Mutating a nanobody against ribosomal protein uL11

The target is the large ribosomal subunit protein uL11 N-terminal domain-containing protein from Stagnimonas aquatica.

Target sequence, possibly a single domain of the protein: MESTGRKVIQRRGRMSRKVQGIVTLVLVAGNAGLSEVLGAALGAFGVNIESFIKDFNAATGTGYLPGTLLATTVTIYDDYSYTFVTMP

Starting nanobody, numbered sequentially rather than by an antibody scheme: QVQLVESGGGLVQPGGSLRLSCAASGSITSKDSMGWYRQAPGEQRESVASMSGDGRTNYADSVKGRFTISRDNAKNTVALQMNSLKPEDTAVYYCHAKKMLGAIEIQYWGQGTQVTVSS

Folding the sequences together gives this model.
Amino acid sequence: MESTGRKVIQRRGRMSRKVQGIVTLVLVAGNAGLSEVLGAALGAFGVNIESFIKDFNAATGTGYLPGTLLATTVTIYDDYSYTFVTMP
Amino acid sequence: QVQLVESGGGLVQPGGSLRLSCAASGSITSKDSMGWYRQAPGEQRESVASMSGDGRTNYADSVKGRFTISRDNAKNTVALQMNSLKPEDTAVYYCHAKKMLGAIEIQYWGQGTQVTVSS
């Protein structure tokens, strides 16, 4: 079986998952942190918020000037996994 | 945690009727927008009907007069009565809800229910 899988930024889960939610927000590149608003937005779907913060900061921690704001769309799947894409 | 669960899909002859239902759980309230989208194979997902928190409805032109959205706030459900069905109504129908938390937009999607109108 050929190993194929490409996503922009992905943690756990398979590409055949069904979308249960989409959250659109603005985050600072490499420097997202826990906030009441982020907790409320992602917590509704049962996503591990700490994991998302770690993944986001790792993925956006290089390649941007400090303080760069990224429009971020988080796609959340029915197995509680997520992907995200960013736009400067 | 929020879940949207659709039911009522199936196979029906042209001219027939179906009633879709969607049960919402978790933090979705009567103040949030709810509605229905559909997607046929190879096509983009399109809005079919929606109801805002204040009860205002909106329908796609292709379904006006044939489809009626309704909402039961006591049961936290939204329904789509589909009459005079046509083969072009064949699609997967998705329950959708939208909540605004300030500037943050949160969309919720159901798993979808198949509607097939056989010619």

All structures and effects below come from comparing computed predictions of the interface, and none was measured.

1. Q: The nanobody's I104, in CDR3, rests against the target's L25 and V37. What does I104P do?
A: It is predicted to be very harmful, so the starting design stays. The mutant cannot be placed reliably on the target, leaving no new contacts to read. Proline probably fails to fill the hydrophobic space between the strand carrying L25 and the helix carrying V37, and its ring may also distort the CDR3 backbone.

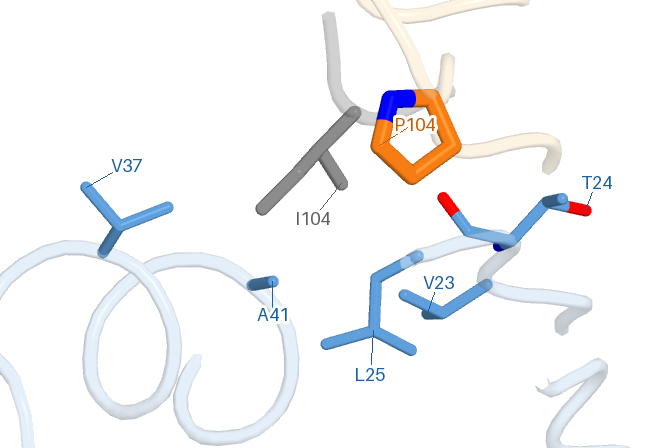
I104P laid onto the earlier design's pose, with the old side chain in gray, the new one in orange, and target residues V23, T24, L25, V37 and A41 in blue. Only one of the repeated predictions is pictured each time, with dashes for its possible hydrogen bonds; the description keeps to bonds found in a majority of the models.

2. Q: Further along CDR3, I106 nestles against the target's V23, A41 and F45. How does I106G fare?
A: The prediction is that it does severe harm, and it is dropped. No dependable binding pose emerges. Glycine has no side chain to cover these three nonpolar residues, and its flexibility may loosen a stretch that hydrogen-bonds to the target's backbone on either side.

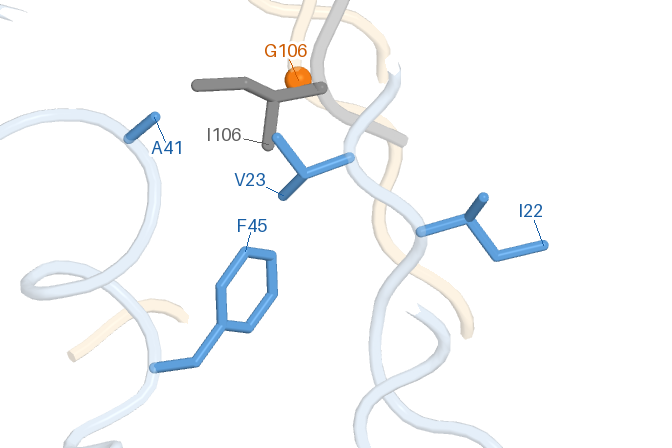
I106G laid onto the earlier design's pose, beside target residues I22, V23, A41 and F45.

3. Q: What if the same isoleucine, with its contacts to the target's V23, A41 and F45, becomes proline in I106P?
A: This too is predicted to be very harmful. The nanobody's position is again uncertain. Proline is nonpolar, but it lacks isoleucine's reach and fits poorly in an extended strand, which likely matters where CDR3 runs alongside a target strand.

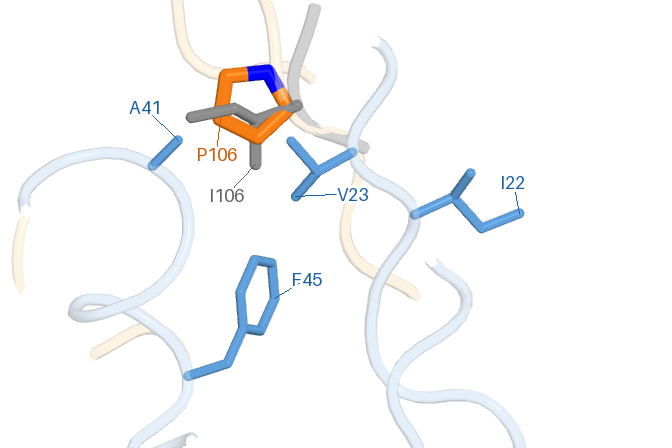
I106P overlaid on the earlier design's pose, with target residues I22, V23, A41 and F45.

4. Q: L101 in CDR3 only grazes A40 and A41 on the target's helix. What comes of L101A?
A: The mutation is predicted to be highly harmful, and leucine stays. The mutant has no trustworthy pose, and the light original contacts hardly explain so large an effect. Leucine may help support the shape of CDR3 or shelter the edge of the interface.

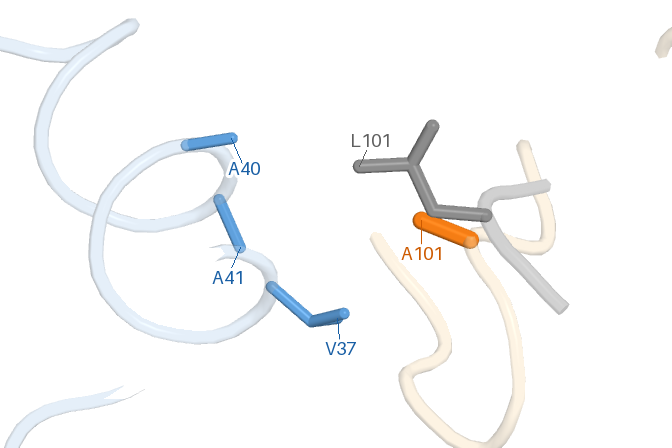
L101A with target residues V37, A40 and A41.

5. Q: A103, also in CDR3, makes glancing contact with the target's T24. What is the effect of A103L?
A: It is predicted to be helpful, and this mutant becomes the best design so far. Leucine still only brushes T24, while the nanobody's Q1 loses its contact with the target's F45. The contacts do not explain the gain; one possibility is that a larger hydrophobic side chain steadies the loop in its bound shape.

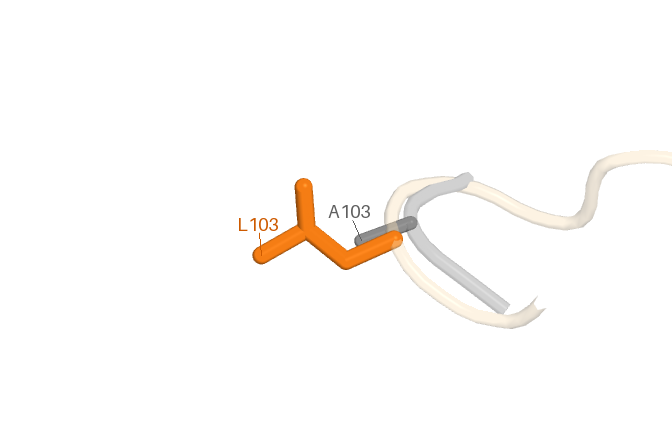
A103L, with no target residue close enough to be drawn.

6. Q: The ring of Y108 in CDR3 lies against the target's F45. What happens with Y108S?
A: The swap is predicted to be harmless, but it brings no gain and is not kept. Serine still touches F45. Elsewhere, the nanobody's R45 gains a hydrogen bond to the backbone of target V19, its Y94 meets target K18, and its W109 shifts its packing from target Q20 to G21. Either the ring contributes little or these adjustments make up for it.

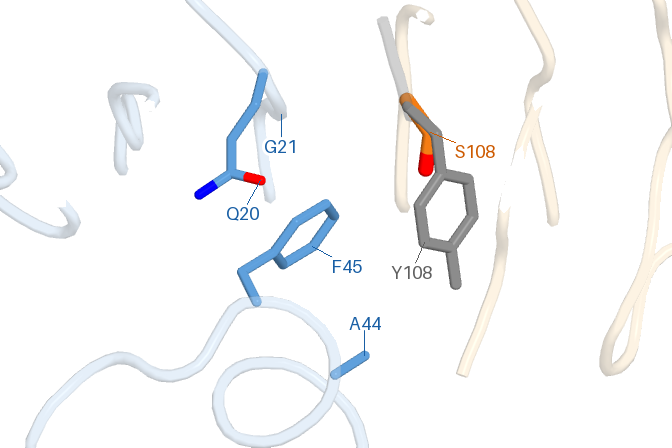
Y108S with target residues Q20, G21, A44 and F45.

7. Q: The nanobody's I104 contacts the target's L25 and V37. How does its isomer do there, in I104L?
A: Leucine is predicted to be very harmful, and isoleucine stays. The mutant finds no convincing placement. Since the two residues share their size and nonpolar character, the likely issue is shape: isoleucine branches right next to the backbone, which favors a strand and may fit this spot more closely.

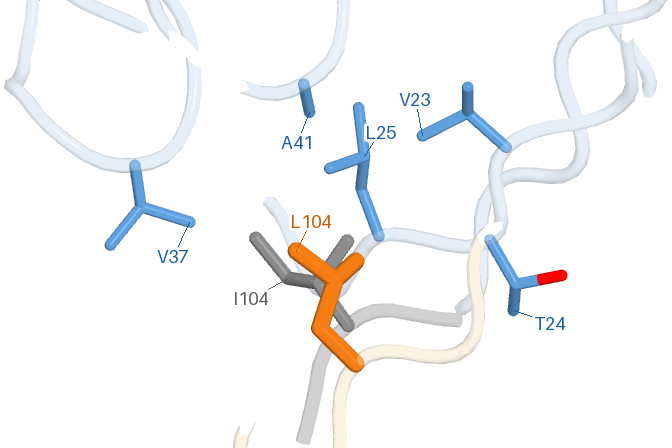
I104L with target residues V23, T24, L25, V37 and A41.

8. Q: I106V takes one carbon off the CDR3 side chain that meets the target's V23, A41 and F45. What is the result?
A: It is predicted to be harmful, though less so than glycine or proline, and is set aside. Valine keeps all three partners, and the nanobody's L101 now sits more firmly against the target's A40 and A41. The shorter side chain probably fills the site less completely, a loss that the added contacts do not repay.

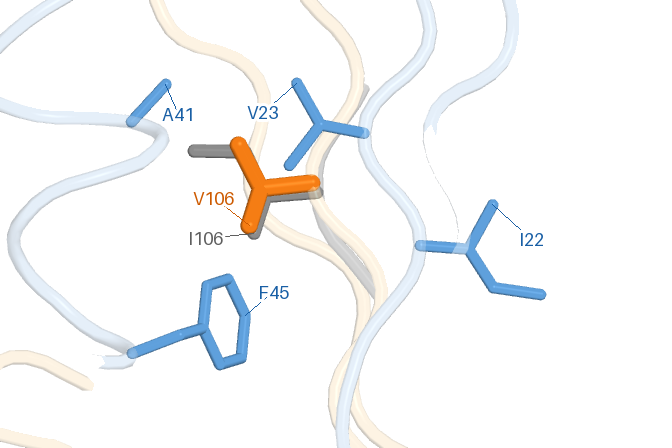
I106V with target residues I22, V23, A41 and F45.

9. Q: I106F puts an aromatic ring in place of that same isoleucine, next to the target's V23, A41 and F45. How does it turn out?
A: Phenylalanine is predicted to be strongly harmful, so I106 remains. The complex no longer has a well-defined arrangement. The ring is probably too bulky or too flat for the space, which together with the valine result suggests a narrow tolerance for size.

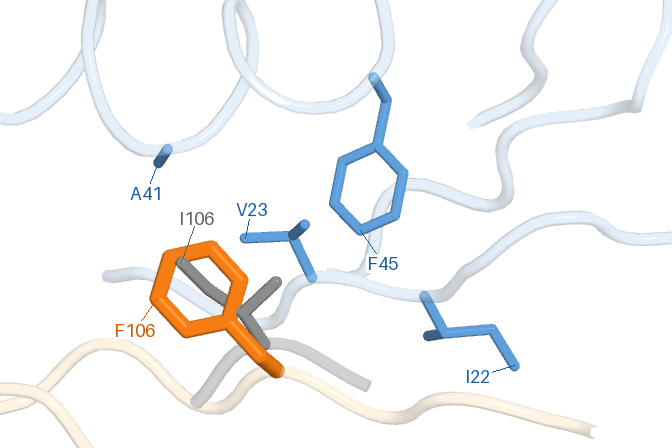
I106F with target residues I22, V23, A41 and F45.

10. Q: Q107 in CDR3 shares a backbone-to-backbone hydrogen bond with the target's I22. What does Q107V do?
A: It comes out as very harmful in the prediction and is discarded. No reliable pose remains. Valine could in principle make the same backbone bond, so that contact does not explain the result. Glutamine's length or polarity may matter, or a branched side chain may crowd its neighbors.

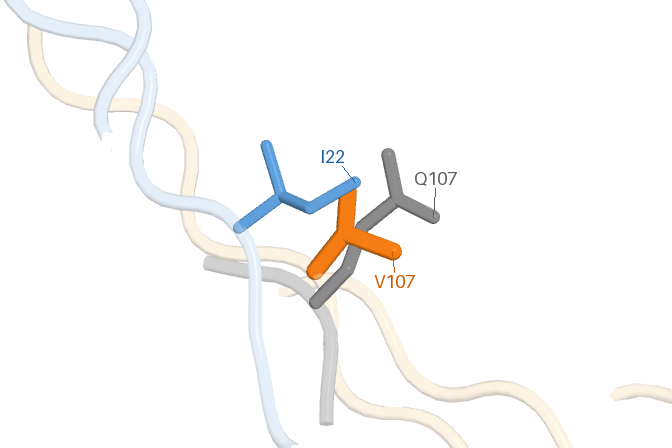
Q107V with target residue I22.

11. Q: Y108W enlarges the CDR3 ring that touches the target's F45. What follows?
A: Tryptophan is predicted to be harmless, with no real advantage, so tyrosine stays. The contact with F45 persists, while the nanobody's W109 stops packing against the target's Q20. With serine and tryptophan both tolerated, side-chain size seems to matter little at position 108.

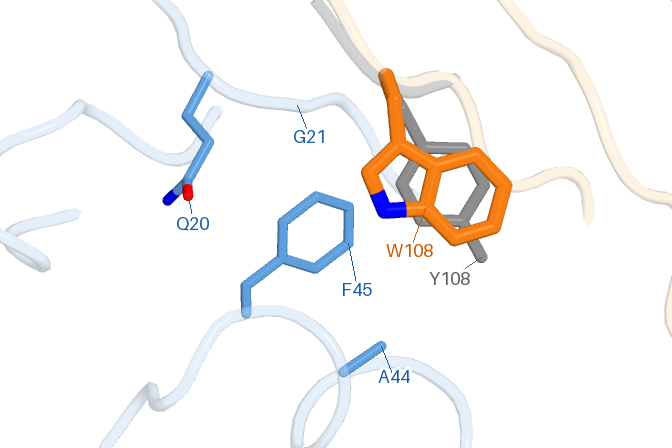
Y108W with target residues Q20, G21, A44 and F45.

12. Q: The leucine now at CDR3 position 103 lightly touches the target's T24. What about L103Q?
A: This mutation is predicted to be very harmful, and leucine is retained. Glutamine touches T24 just as lightly, and the nanobody's Q1 loses contact with the target's A44. Alanine, leucine and glutamine all have little to do with the target here, so leucine's advantage may come from hydrophobic packing within the nanobody.

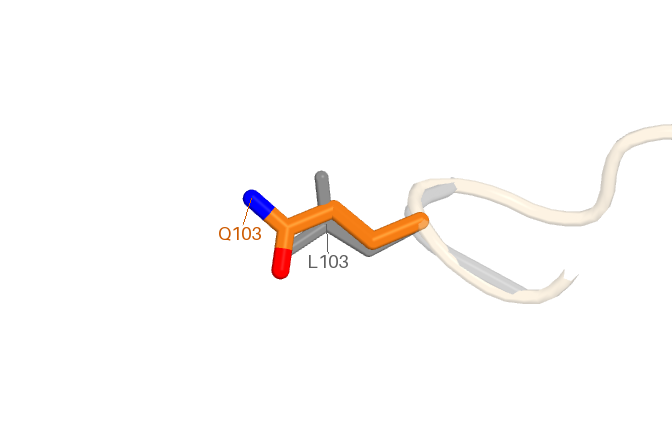
L103Q, with no target residue near enough to be shown.

13. Q: K31 sits in CDR1 and has no consistent contact with the target. How does K31F fare?
A: Phenylalanine is predicted to be helpful, and K31F joins A103L in the best design so far. F31 makes no lasting contact with the target either, so the interface offers no direct explanation. Replacing a flexible, charged side chain with an aromatic one might support the nanobody's loops, but that is conjecture.

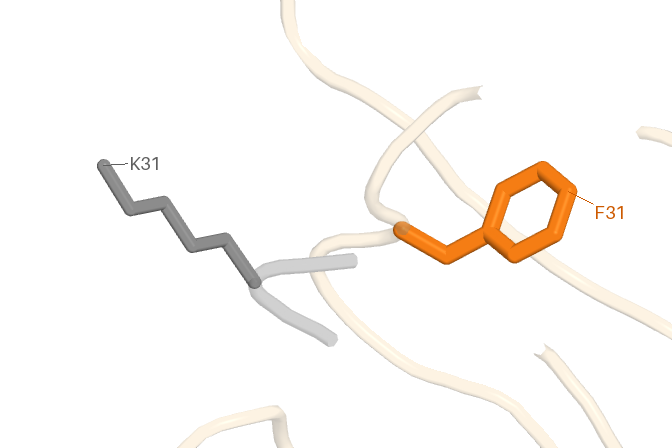
K31F, with the old binder laid onto the new pose and no target residue close enough to be drawn.

14. Q: In the best design so far, L101 of CDR3 skims the target's V37, A40 and A41. What does L101F bring?
A: The change is predicted to be harmful and is not carried forward. Despite its size, phenylalanine has no persistent contact with the target. As alanine also does poorly, leucine's intermediate size and flexibility may be what lets it sit beside the helix.

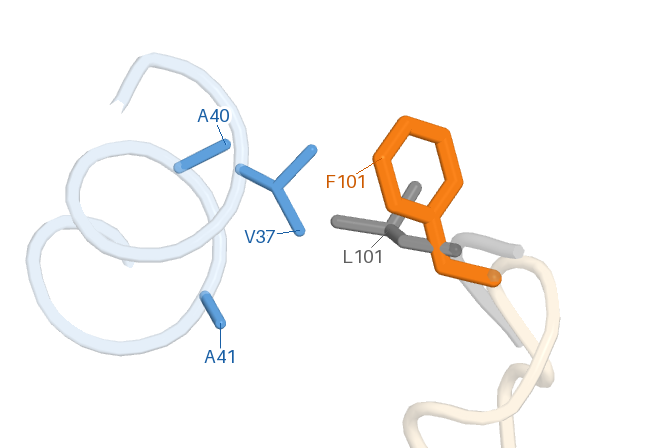
L101F with target residues V37, A40 and A41.

15. Q: I104S puts a small polar residue where CDR3 meets the target's L25 and V37. What is its effect?
A: Serine is predicted to be very harmful, and the mutant is dropped. It still touches L25 but no longer reaches V37, and the backbone hydrogen bond between the nanobody's V2 and the target's A44 disappears. Isoleucine likely bridges the target's strand and helix in a way serine cannot.

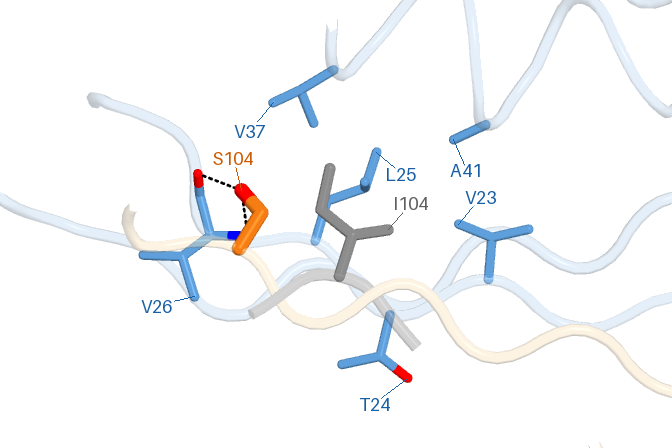
I104S with target residues V23, T24, L25, V26, V37 and A41.

16. Q: With F31 now in the nanobody, I104 still lies against the target's L25 and V37. How does I104L do in this setting?
A: Once more it is predicted to be very harmful, and isoleucine stays. The mutant again lacks a credible pose. K31F does not relax the preference, which supports the idea that it arises from local side-chain shape.

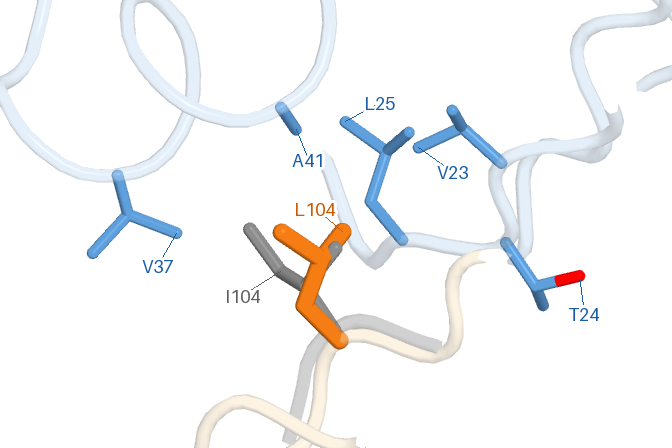
I104L beside target residues V23, T24, L25, V37 and A41.

17. Q: The backbone of E105 in CDR3 hydrogen-bonds to the backbone of the target's T24. What happens with E105W?
A: The prediction marks it as highly harmful, so glutamate is kept. Tryptophan preserves the hydrogen bond, and the contacts do not account for the drop. Side chains alternate along a strand, so this one probably points away from the hydrophobic site used by the nanobody's I104 and I106, where a polar residue may be more at home.

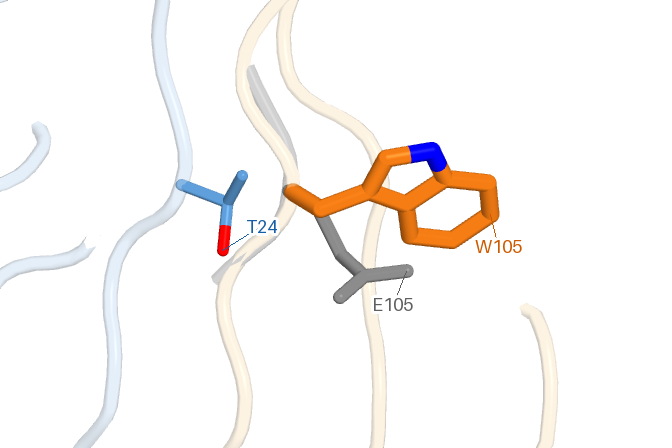
E105W with target residue T24.

18. Q: E105I replaces the same glutamate, the backbone partner of the target's T24, with isoleucine. How does that go?
A: It is predicted to be harmful, though less so than tryptophan, and is not adopted. The backbone bond again survives. Both replacements trade a charge for a hydrophobic group, which suggests that glutamate's charge or polarity is useful and that extra bulk may add to the cost.

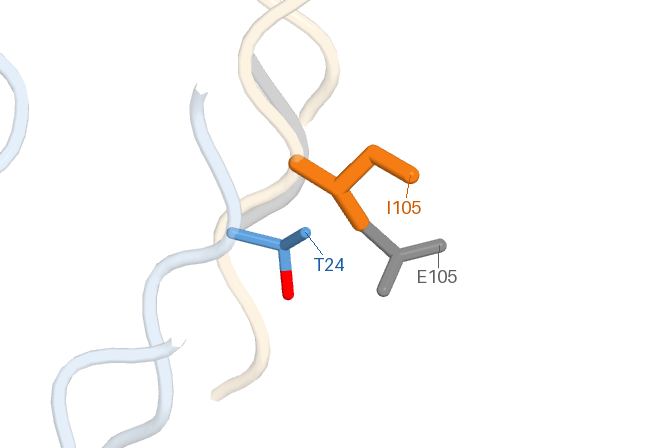
E105I with target residue T24.

The best design overall carries K31F and A103L. It is predicted to be far better than the starting nanobody, and its interface is modelled with confidence.

Final nanobody: QVQLVESGGGLVQPGGSLRLSCAASGSITSFDSMGWYRQAPGEQRESVASMSGDGRTNYADSVKGRFTISRDNAKNTVALQMNSLKPEDTAVYYCHAKKMLGLIEIQYWGQGTQVTVSS

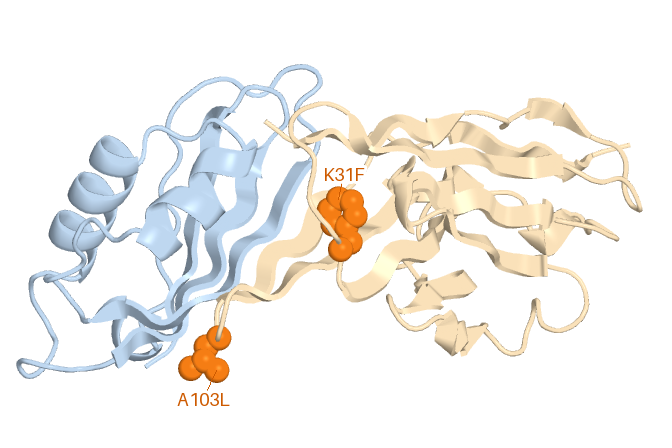
The whole final complex, with the target in pale blue, the binder in pale orange and the side chains that differ from the start as orange spheres.

So what does this target want from a binder? The predictions favor a CDR3 that lies along the target's strand, with the nanobody's E105, Q107 and framework W109 pairing backbone to backbone with the target's T24, I22 and Q20. The framework adds further contacts: W109 rests on target V19 and Q20, and the backbones of V2 and Q111 hydrogen-bond to target A44 and K18, respectively.

Two nanobody isoleucines appear to carry the hydrophobic part of the interface, I104 against the target's L25 and V37, and I106 against its V23, A41 and F45. The predictions favor isoleucine over every replacement tried, even leucine at 104 and valine at 106. They also favor keeping the binder's L101 and its polar E105 and Q107, whereas position 108 accepts serine, tyrosine or tryptophan. The two gains, leucine at 103 and phenylalanine at 31, are hydrophobic residues with little or no target contact, so they probably act indirectly.

In the binder, the predictions argue against proline at 104 or 106, any of the tested changes in size or branching at those two positions, alanine or phenylalanine at 101, glutamine at 103, and the hydrophobic swaps tried at 105 and 107.